The target is a bacterial phosphoribosylglycinamide formyltransferase 1, an enzyme of purine biosynthesis. The binder was a nanobody facing a surface of helices, loops and strands.

Target sequence: MRVVVLFSGGASALKYLLGHDANLHVKYQFVGAFTDAKQVSGIELARQAGISVEVLDYREFVRERRAKFSDPLVRREYFAKAAERIAKWQPDILMHSGFMLIITEPVLSAYKNRILNVHPADLTITDESGRRKYTGMDAVSKAIQAGEKYTRSTIHLVAEEVDGGPIVVLSEPLAVETGVDPKAHQEKMKWVCDGPAYQKALELMADGRVWLDTKTGQVEIR

Starting nanobody, numbered sequentially like the target: QVQLVESGGGLVQAGGSLRLSCAASGFTFDLIQWGWYRQAPGKEREFVAAIILEVDFTYYADSVKGRFTISRDNAKNTVYLQMNSLKPEDTAVYYCAVRGPDKESIGRSKYYWGQGTQVTVSS

The two are predicted to dock like this:
């Protein structure tokens, strides 16, 4: 199974898998790394592991076009060039490891149902209307403030709706200590929740056990 | 069953042109990607060009960009590779391939391959 990792920073999930996953180089391999940021520690991490890196700095890309950061036409042009750079590696899976940009076409269609993200919340918890309660930024802080006794990380497929795609793996819980700093708790989650959840998701995918029900849009483990 | 039939290969002098065709049949589902790949003797198969069908987006390997053009004819269910300014290093067996949601197991990409067509570029 051929995996390309995408990151905007330190790539903590990549770091975990490089150090802990016995399935690496057995059931799957990192065939490339793509980043939107030219001066981040994930680049050196990937290169030291022998992973080829493509850098396409998004802030420079936007600045050269005199556009706003969120300009949808510039974002589509950016992801068109990203798709070309990623295509040379012929990946089966795109894996977000702290990738902060919202993916657009043509990448969404090229890798439909094959883009993974880790979100530092239990996406099975819903509000009174049945919507996912802990989506978006600050999900760890929101869960702690809401009185959650445990937090989990969720591996999900990336879809057009942010944090809205089908769930693949829910991590083991991390207990919320009384008075914990949310940032310290989230940092621990990277090691205790994110990494192990990605390890499980990649194992299941490499083994052919992750199936999408096209009628419901939900993932089944077989 | 998905079937892919390539045609249009042959011998050409450097600087010449060829047009490859790939006719597809037997789909019961929407294709995600339709593309061309090549394999030279003693080398691994490499990507050449593809179309992402849902958004009609084309992309190319750096080695062929500006010289090769991928296009499609939906009425004939056929994809083409126009190869211009051919070089001896373009000599390979050219394969047509499609990727689709034929199997629902995620992370296990399934490609359907043609038999290939030989392209030989003499110096």
């Amino acid at each position: 199974m051929r995996v390309v990792v995408l990151f905007s920073g330190g790539a903590s999930a990549l770091k975990y898998l490089l150090g802990h996953d016995a399935n690496l180089h057995v059931k799957y391999q990192f065939v490339g790394a793509f980043t939107d940021a030219k001066q981040v520690s994930g680049i050196e991490l990937a290169r030291q592991a022998g992973i080829s890196v493509e850098v396409l700095d998004y802030r420079e890309f936007v600045r050269e076009r005199r556009a706003k950061f969120s300009d949808p036409l510039v974002r589509r042009e950016y992801f068109a060039k990203a798709a070309e750079r990623i295509a040379k590696w012929q990946p089966d899976i795109l894996m977000h490891s702290g990738f902060m940009l919202i993916i657009t076409e043509p990448v969404l269609s090229a890798y439909k149902n094959r883009i993974l993200n880790v979100h530092p919340a239990d996406l099975t918890i819903t509000d009174e209307s049945g919507r996912r309660k802990y989506t978006g930024m600050d999900a760890v802080s929101k869960a702690i403030q809401a009185g959650e006794k445990y937090t989990r990380s969720t591996i999900h497929l990336v879809a057009e709706e942010v944090d809205g795609g089908p769930i693949v793996v829910l991590s083991e819980p991390l207990a919320v200590e009384t008075g914990v700093d949310p940032k310290a708790h989230q940092e621990k989650m990277k090691w205790v929740c994110d990494g192990p959840a990605y390890q499980k998701a990649l194992e299941l995918m490499a083994d052919g056990r992750v199936w999408l029900d096209t009628k419901t849009g939900q993932v089944e483990i077989r | 069953q998905v079937q892919l039939v390539e045609s249009g290969g042959g011998l050409v002098q450097a600087g010449g042109s060829l047009r490859l065709s790939c006719a597809a049949s037997g789909f019961t589902f929407d294709l995600i990607q339709w593309g061309w790949y090549r394999q030279a003797p003693g080398k691994e198969r490499e990507f050449v060009a593809a179309i992402i069908l849902e958004v009609d987006f084309t992309y190319y390997a750096d080695s062929v960009k500006g010289r090769f053009t991928i296009s499609r004819d939906n009425a004939k269910n056929t994809v083409y590779l126009q190869m211009n300014s051919l070089k001896p290093e373009d000599t390979a067996v050219y394969y047509c391939a499609v990727r689709g949601p034929d199997k629902e197991s995620i992370g296990r990409s399934k490609y359907y391959w043609g038999q290939g067509t030989q392209v030989t570029v003499s110096s």

At the outset, the nanobody's CDR2 lay against the target's helical region around Pro106 and Ala110, while its framework met target Glu84 and Gln90. CDR3 reached from target Arg114 to the strand carrying Val210 and Trp211. Every structure here, and every gain, loss or tie, came from computation rather than measurement.

Round 1 introduced p.Leu53Val/p.Arg108Pro, which was predicted to improve binding, and both swaps were kept. CDR2 position 53 had no lasting contact either way. In CDR3, Arg108 had hydrogen-bonded to the backbone of target Ala206, whereas proline rested on target Met1. Its neighbours Gly107 and Ser109 gained backbone hydrogen bonds to target Arg114 and Asp92, respectively, perhaps because proline stiffened the loop.

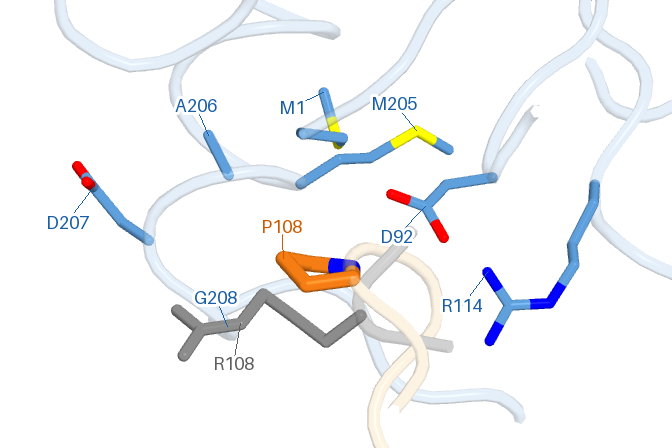
The p.Arg108Pro swap near target Met1 and Ala206, with the old side chain gray, the new one orange and target residues blue. Only one of the repeated predictions is pictured each time, with dashes for its possible hydrogen bonds; the text follows the consensus of the predictions, so the two can differ.

In round 2, p.Phe57Leu/p.Asp102Glu ranked better and became the current lead. CDR2's Phe57 had touched target Ala80 and Pro106; leucine kept Pro106 and added Glu105. CDR3 position 102 made no persistent contact with either side chain. A smaller hydrophobic group may have fitted the helix better, although the swaps were not tested separately.

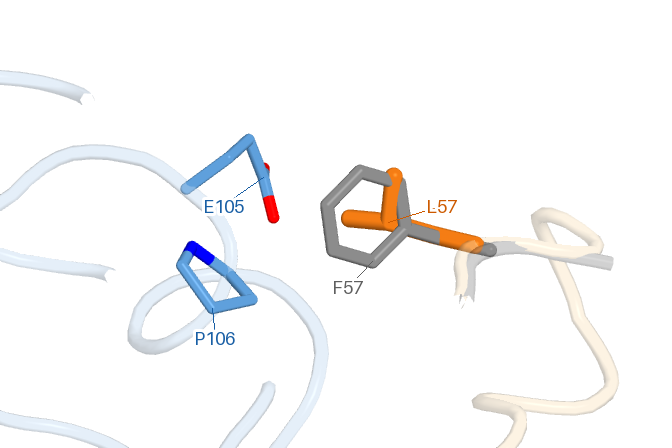
The p.Phe57Leu swap by target Glu105 and Pro106, with the old binder laid onto the new pose.

Round 3 brought p.Ile52Phe/p.Gly107Ala, and the predicted effect was negative. In CDR2, phenylalanine gave up isoleucine's contacts with target Pro106 and Ser109, sitting against target Ala110 and Tyr111. Ala107 met target Ile93 and Met205 but lost glycine's backbone bond to target Arg114. The nanobody also moved, possibly to accommodate the added bulk.

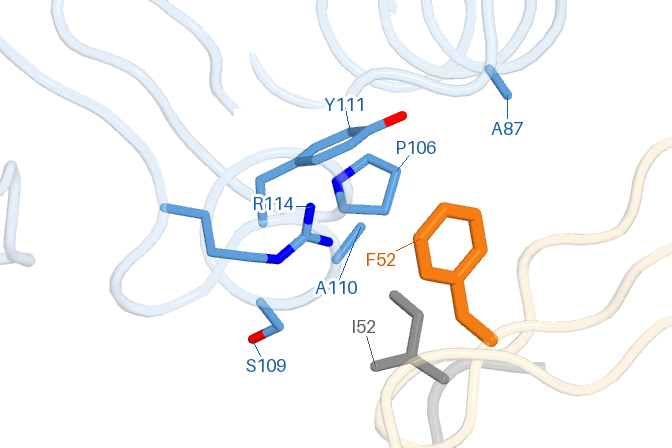
The p.Ile52Phe swap among target Pro106, Ser109, Ala110 and Tyr111.

Round 4, p.Gly107Lys/p.Tyr111Asn in CDR3, was predicted to bind far more weakly. Lys107 only grazed target Met205 and Gly208, and the bond to target Arg114 disappeared. Binder Tyr111 had leaned on target Gln90, which the shorter asparagine scarcely reached. Both positions thus gave up an interaction for little in return.

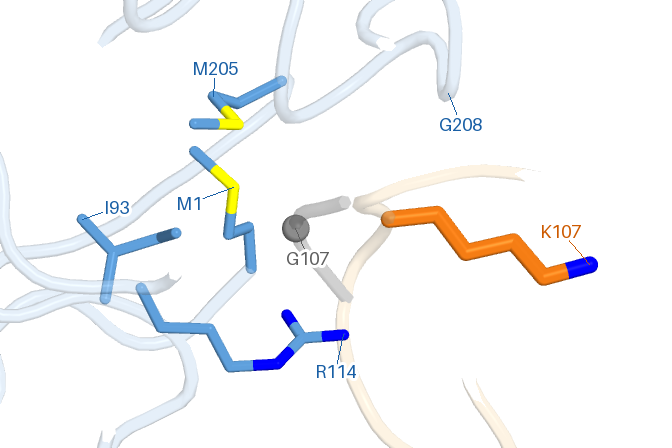
The p.Gly107Lys swap near target Arg114, Met205 and Gly208.

With p.Tyr59Ile/p.Ser109Ala, round 5 ranked about level with the current lead, which stayed in place. CDR2 position 59 exchanged target Ala83 and Pro106 for Glu84. Binder Ala109 lost serine's side-chain hydrogen bond to target Asp92 but kept the backbone one. The hydroxyl appeared dispensable, unless the other swap compensated.

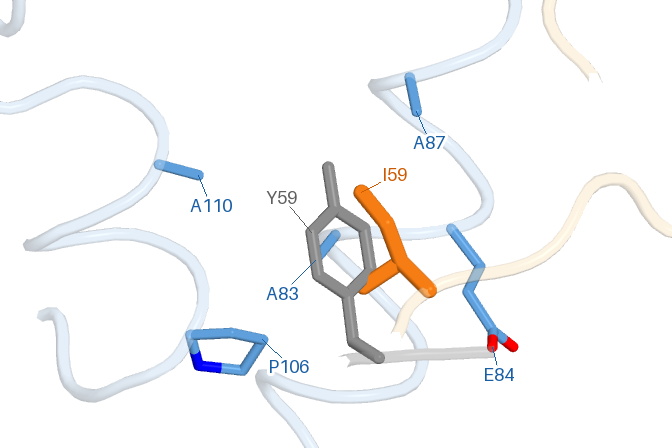
The p.Tyr59Ile swap beside target Ala83, Glu84 and Pro106.

Round 6 tested p.Tyr59His/p.Gly107Ser, which was strongly disfavored by the calculation. His59 moved to target Ala87 and hydrogen-bonded to target Gln90, while Ser107 bonded to the target backbone at Met205, Arg209 and Val210. However, CDR3's backbone links to target Arg114 and Asp92 were lost, suggesting that new polar contacts could not replace the loop's existing arrangement.

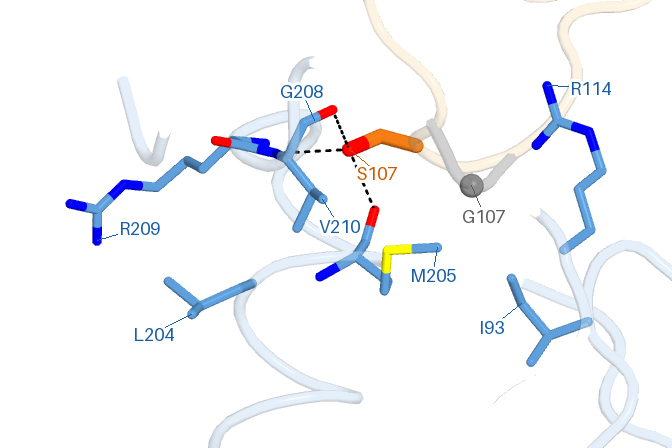
The p.Gly107Ser swap with target Arg114, Met205, Arg209 and Val210.

In round 7, p.Val55Ile/p.Ser109Ile was predicted to impair binding severely. CDR2's Val55 had only brushed target Ser109, whereas isoleucine also covered target Pro106 and Ala110. Binder Ile109 pressed against target Asp92 and Arg114 with none of serine's hydrogen bonds. A branched hydrocarbon between charged groups was the likelier liability.

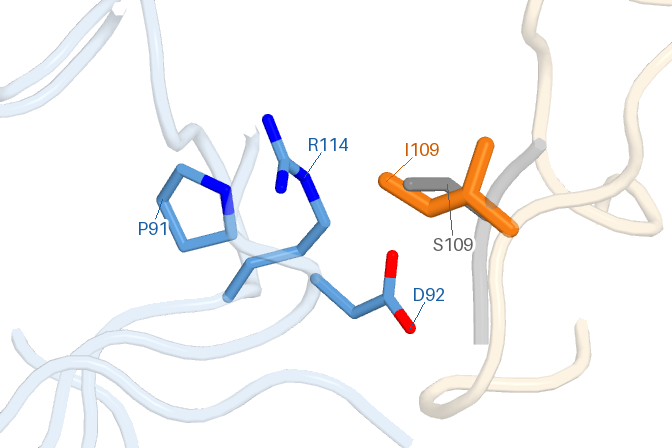
The p.Ser109Ile swap next to target Asp92 and Arg114.

The p.Ile52Val/p.Arg99Phe design of round 8 ranked worse. The shorter Val52 no longer reached target Pro106. In CDR3, Phe99 lay against target Arg114, removing the close approach of positive charges but also arginine's hydrogen bond to the backbone of target Ala110. Binder Gly107 lost its backbone bond too, and these losses may have outweighed any electrostatic relief.

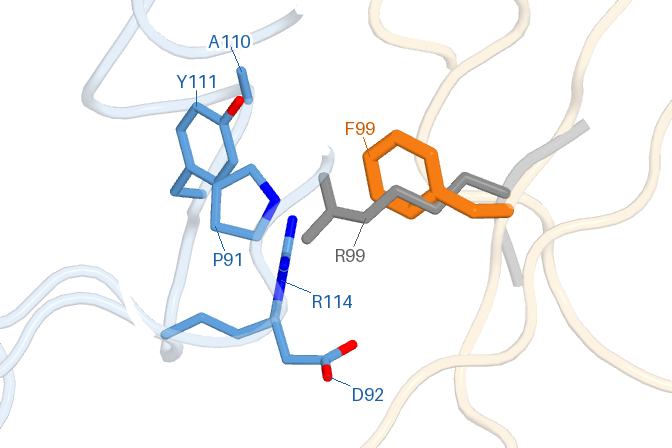
The p.Arg99Phe swap near target Ala110, Tyr111 and Arg114.

For round 9, p.Ile32Arg/p.Lys103Ile, the predicted effect was negative. CDR1's Ile32 had skimmed target Ala110 and Arg114, while arginine found no stable partner. CDR3 position 103 traded faint contact around target Asp207 for faint contact with target Trp211. These marginal changes explained little, although binder Ile106 also lost touch with target Leu212.

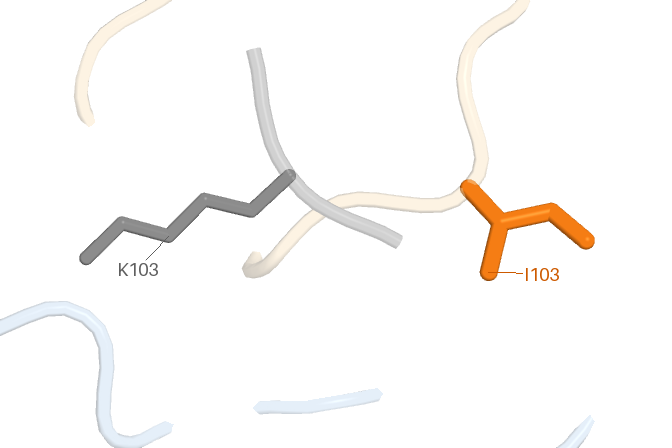
The p.Lys103Ile swap, with the old binder laid onto the new pose and no target residue close enough to draw.

Round 10 combined p.Ile32Leu/p.Leu57Asp and was predicted to bind more weakly. Leu32 remained peripheral, just reaching target Arg114. Asp57 formed a salt bridge with target Arg76 but abandoned target Glu105 and Pro106. An exposed ion pair was plausibly poor compensation for nonpolar contact with the proline ring.

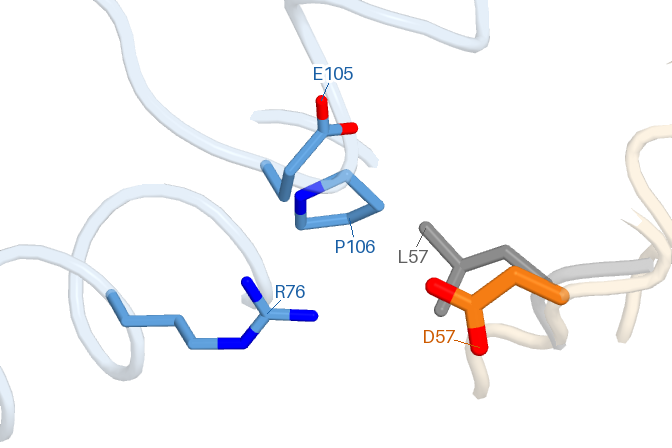
The p.Leu57Asp swap with target Arg76, Glu105 and Pro106.

Round 11, p.Gly107Leu/p.Pro108Phe, ranked far worse. Leu107 settled against target Met1, Ile93 and Met205, and Phe108 left target Met1 for Gly208. The backbone bonds to target Arg114 and Asp92 both vanished. Every replacement of Gly107 had now broken the Arg114 bond, suggesting that this turn needed glycine's small size or flexibility.

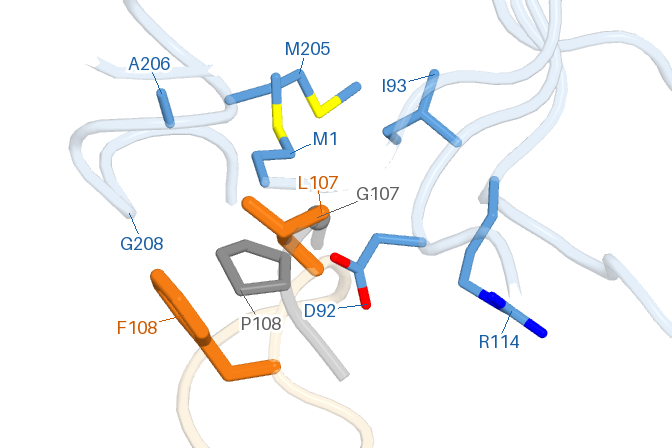
The p.Gly107Leu/p.Pro108Phe swaps among target Met1, Ile93, Arg114, Met205 and Gly208.

In round 12, p.Leu57Tyr/p.Ser109Asn was disfavored by the calculation. Tyr57 touched target Ala80 and Pro106, as the original phenylalanine had. Asn109 kept the bonding to target Asp92 and added hydrogen bonds to target Arg114 and the backbone of Pro91. That richer network did not explain the decline; the return of an aromatic ring at 57 might have.

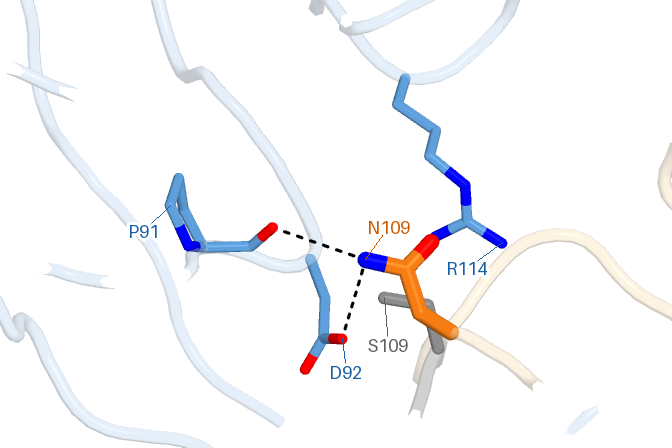
The p.Ser109Asn swap beside target Pro91, Asp92 and Arg114.

Round 13 made p.Leu57Gly/p.Glu104Leu, with a large negative predicted effect. Glycine left position 57 without a side chain to cover target Glu105 and Pro106. In CDR3, Leu104 lay on target Trp211 just as glutamate had. The lost CDR2 contact was the visible cost, though removing the charge could also have mattered.

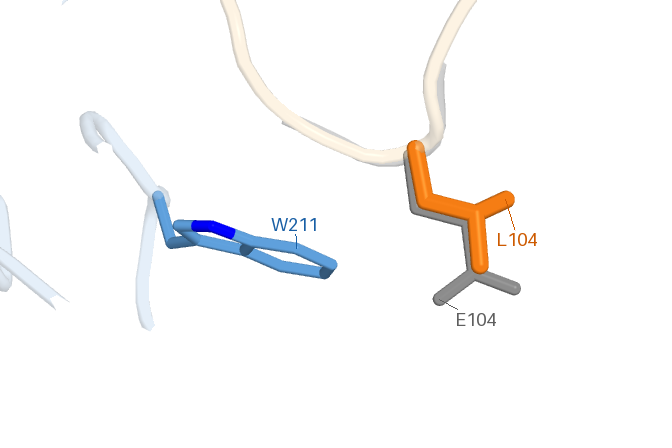
The p.Glu104Leu swap against target Trp211.

The round 14 pair in CDR3, p.Ser105Pro/p.Ile106Val, was predicted to impair binding. Proline stayed on target Trp211 but, having no hydrogen-bond donor, lost serine's bond to the backbone of target Gly208. Val106 kept isoleucine's neighbours, including target Met205 and Leu212, yet lost the main-chain pairing with target Val210. The loop's hold on this strand had probably loosened.

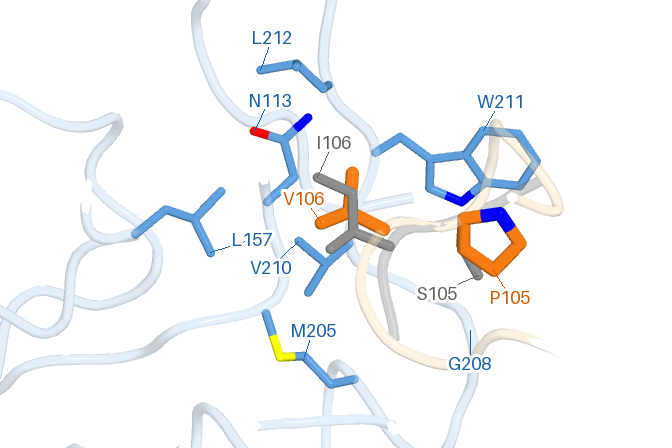
The p.Ser105Pro/p.Ile106Val swaps along target Gly208, Val210, Trp211 and Leu212.

Round 15 introduced p.Gln33Asp/p.Ser105Gln, which was predicted to bind more tightly and became the current lead. CDR1 position 33 moved its glancing contact from target Ala110 to Gln90. Gln105 preserved serine's bond to target Gly208 and its contact with Trp211. The nanobody resettled, with binder Tyr37 hydrogen-bonding to target Gln90 and binder Arg99 forming a salt bridge with target Asp92. This rearrangement may have mattered more than either new side chain's own contacts.

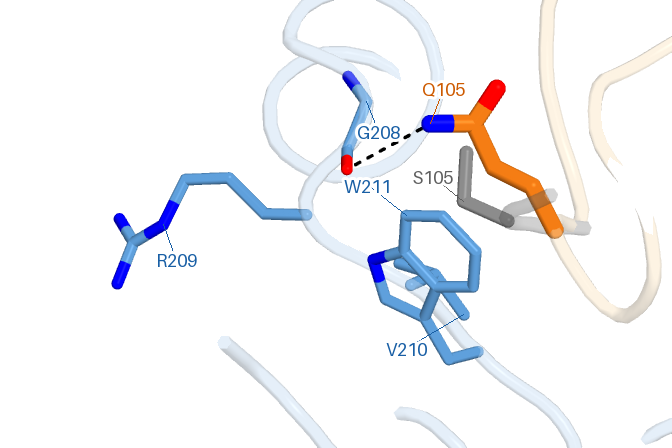
The p.Ser105Gln swap next to target Gly208 and Trp211.

That design was the best overall, carrying p.Gln33Asp/p.Leu53Val/p.Phe57Leu/p.Asp102Glu/p.Ser105Gln/p.Arg108Pro. It ranked far better than the starting nanobody, and its interface was predicted with confidence.

Final sequence: QVQLVESGGGLVQAGGSLRLSCAASGFTFDLIDWGWYRQAPGKEREFVAAIIVEVDLTYYADSVKGRFTISRDNAKNTVYLQMNSLKPEDTAVYYCAVRGPEKEQIGPSKYYWGQGTQVTVSS

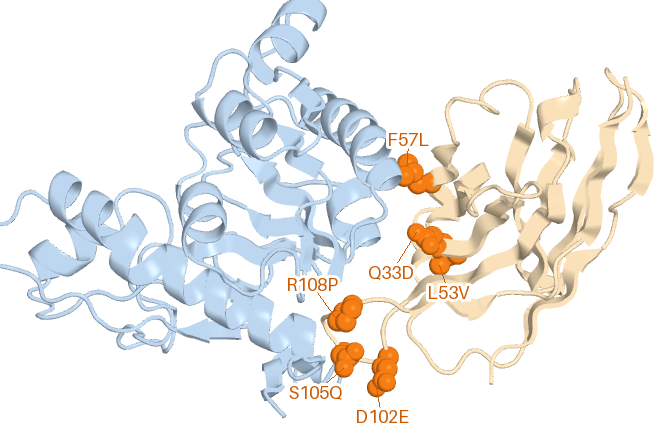
The whole final complex, with the target pale blue, the binder pale orange and side chains that differ from the start as orange spheres.

The predictions favored a CDR3 fitted closely to the target's Gly208 to Leu212 stretch. That meant a hydrogen-bond donor at binder position 105, and Ile106 pairing its backbone with target Val210 while contacting target Leu157, Met205 and Leu212. Gly107 and Pro108 appeared to shape the turn, although glycine's bond to target Arg114 was not among the final contacts. A small residue at binder 109 suited target Asp92, as did Arg99 in the final pose, while binder Tyr37, Tyr59 and Tyr111 offered hydrogen bonds to target Gln90.

In CDR2, the calculation preferred moderate aliphatic side chains: Ile52 and Val55 near target Ala110, and Leu57, which ended against target Ala83 and Glu84. It disfavored designs with any side chain at 107, a bulky hydrophobic residue at 109, proline at 105, or an aromatic, aspartate or glycine at 57. Because swaps always came in pairs, these single-position preferences remained inferences. Overall, the predictions favored preserving CDR3's backbone hydrogen bonds over adding side-chain contacts at their expense.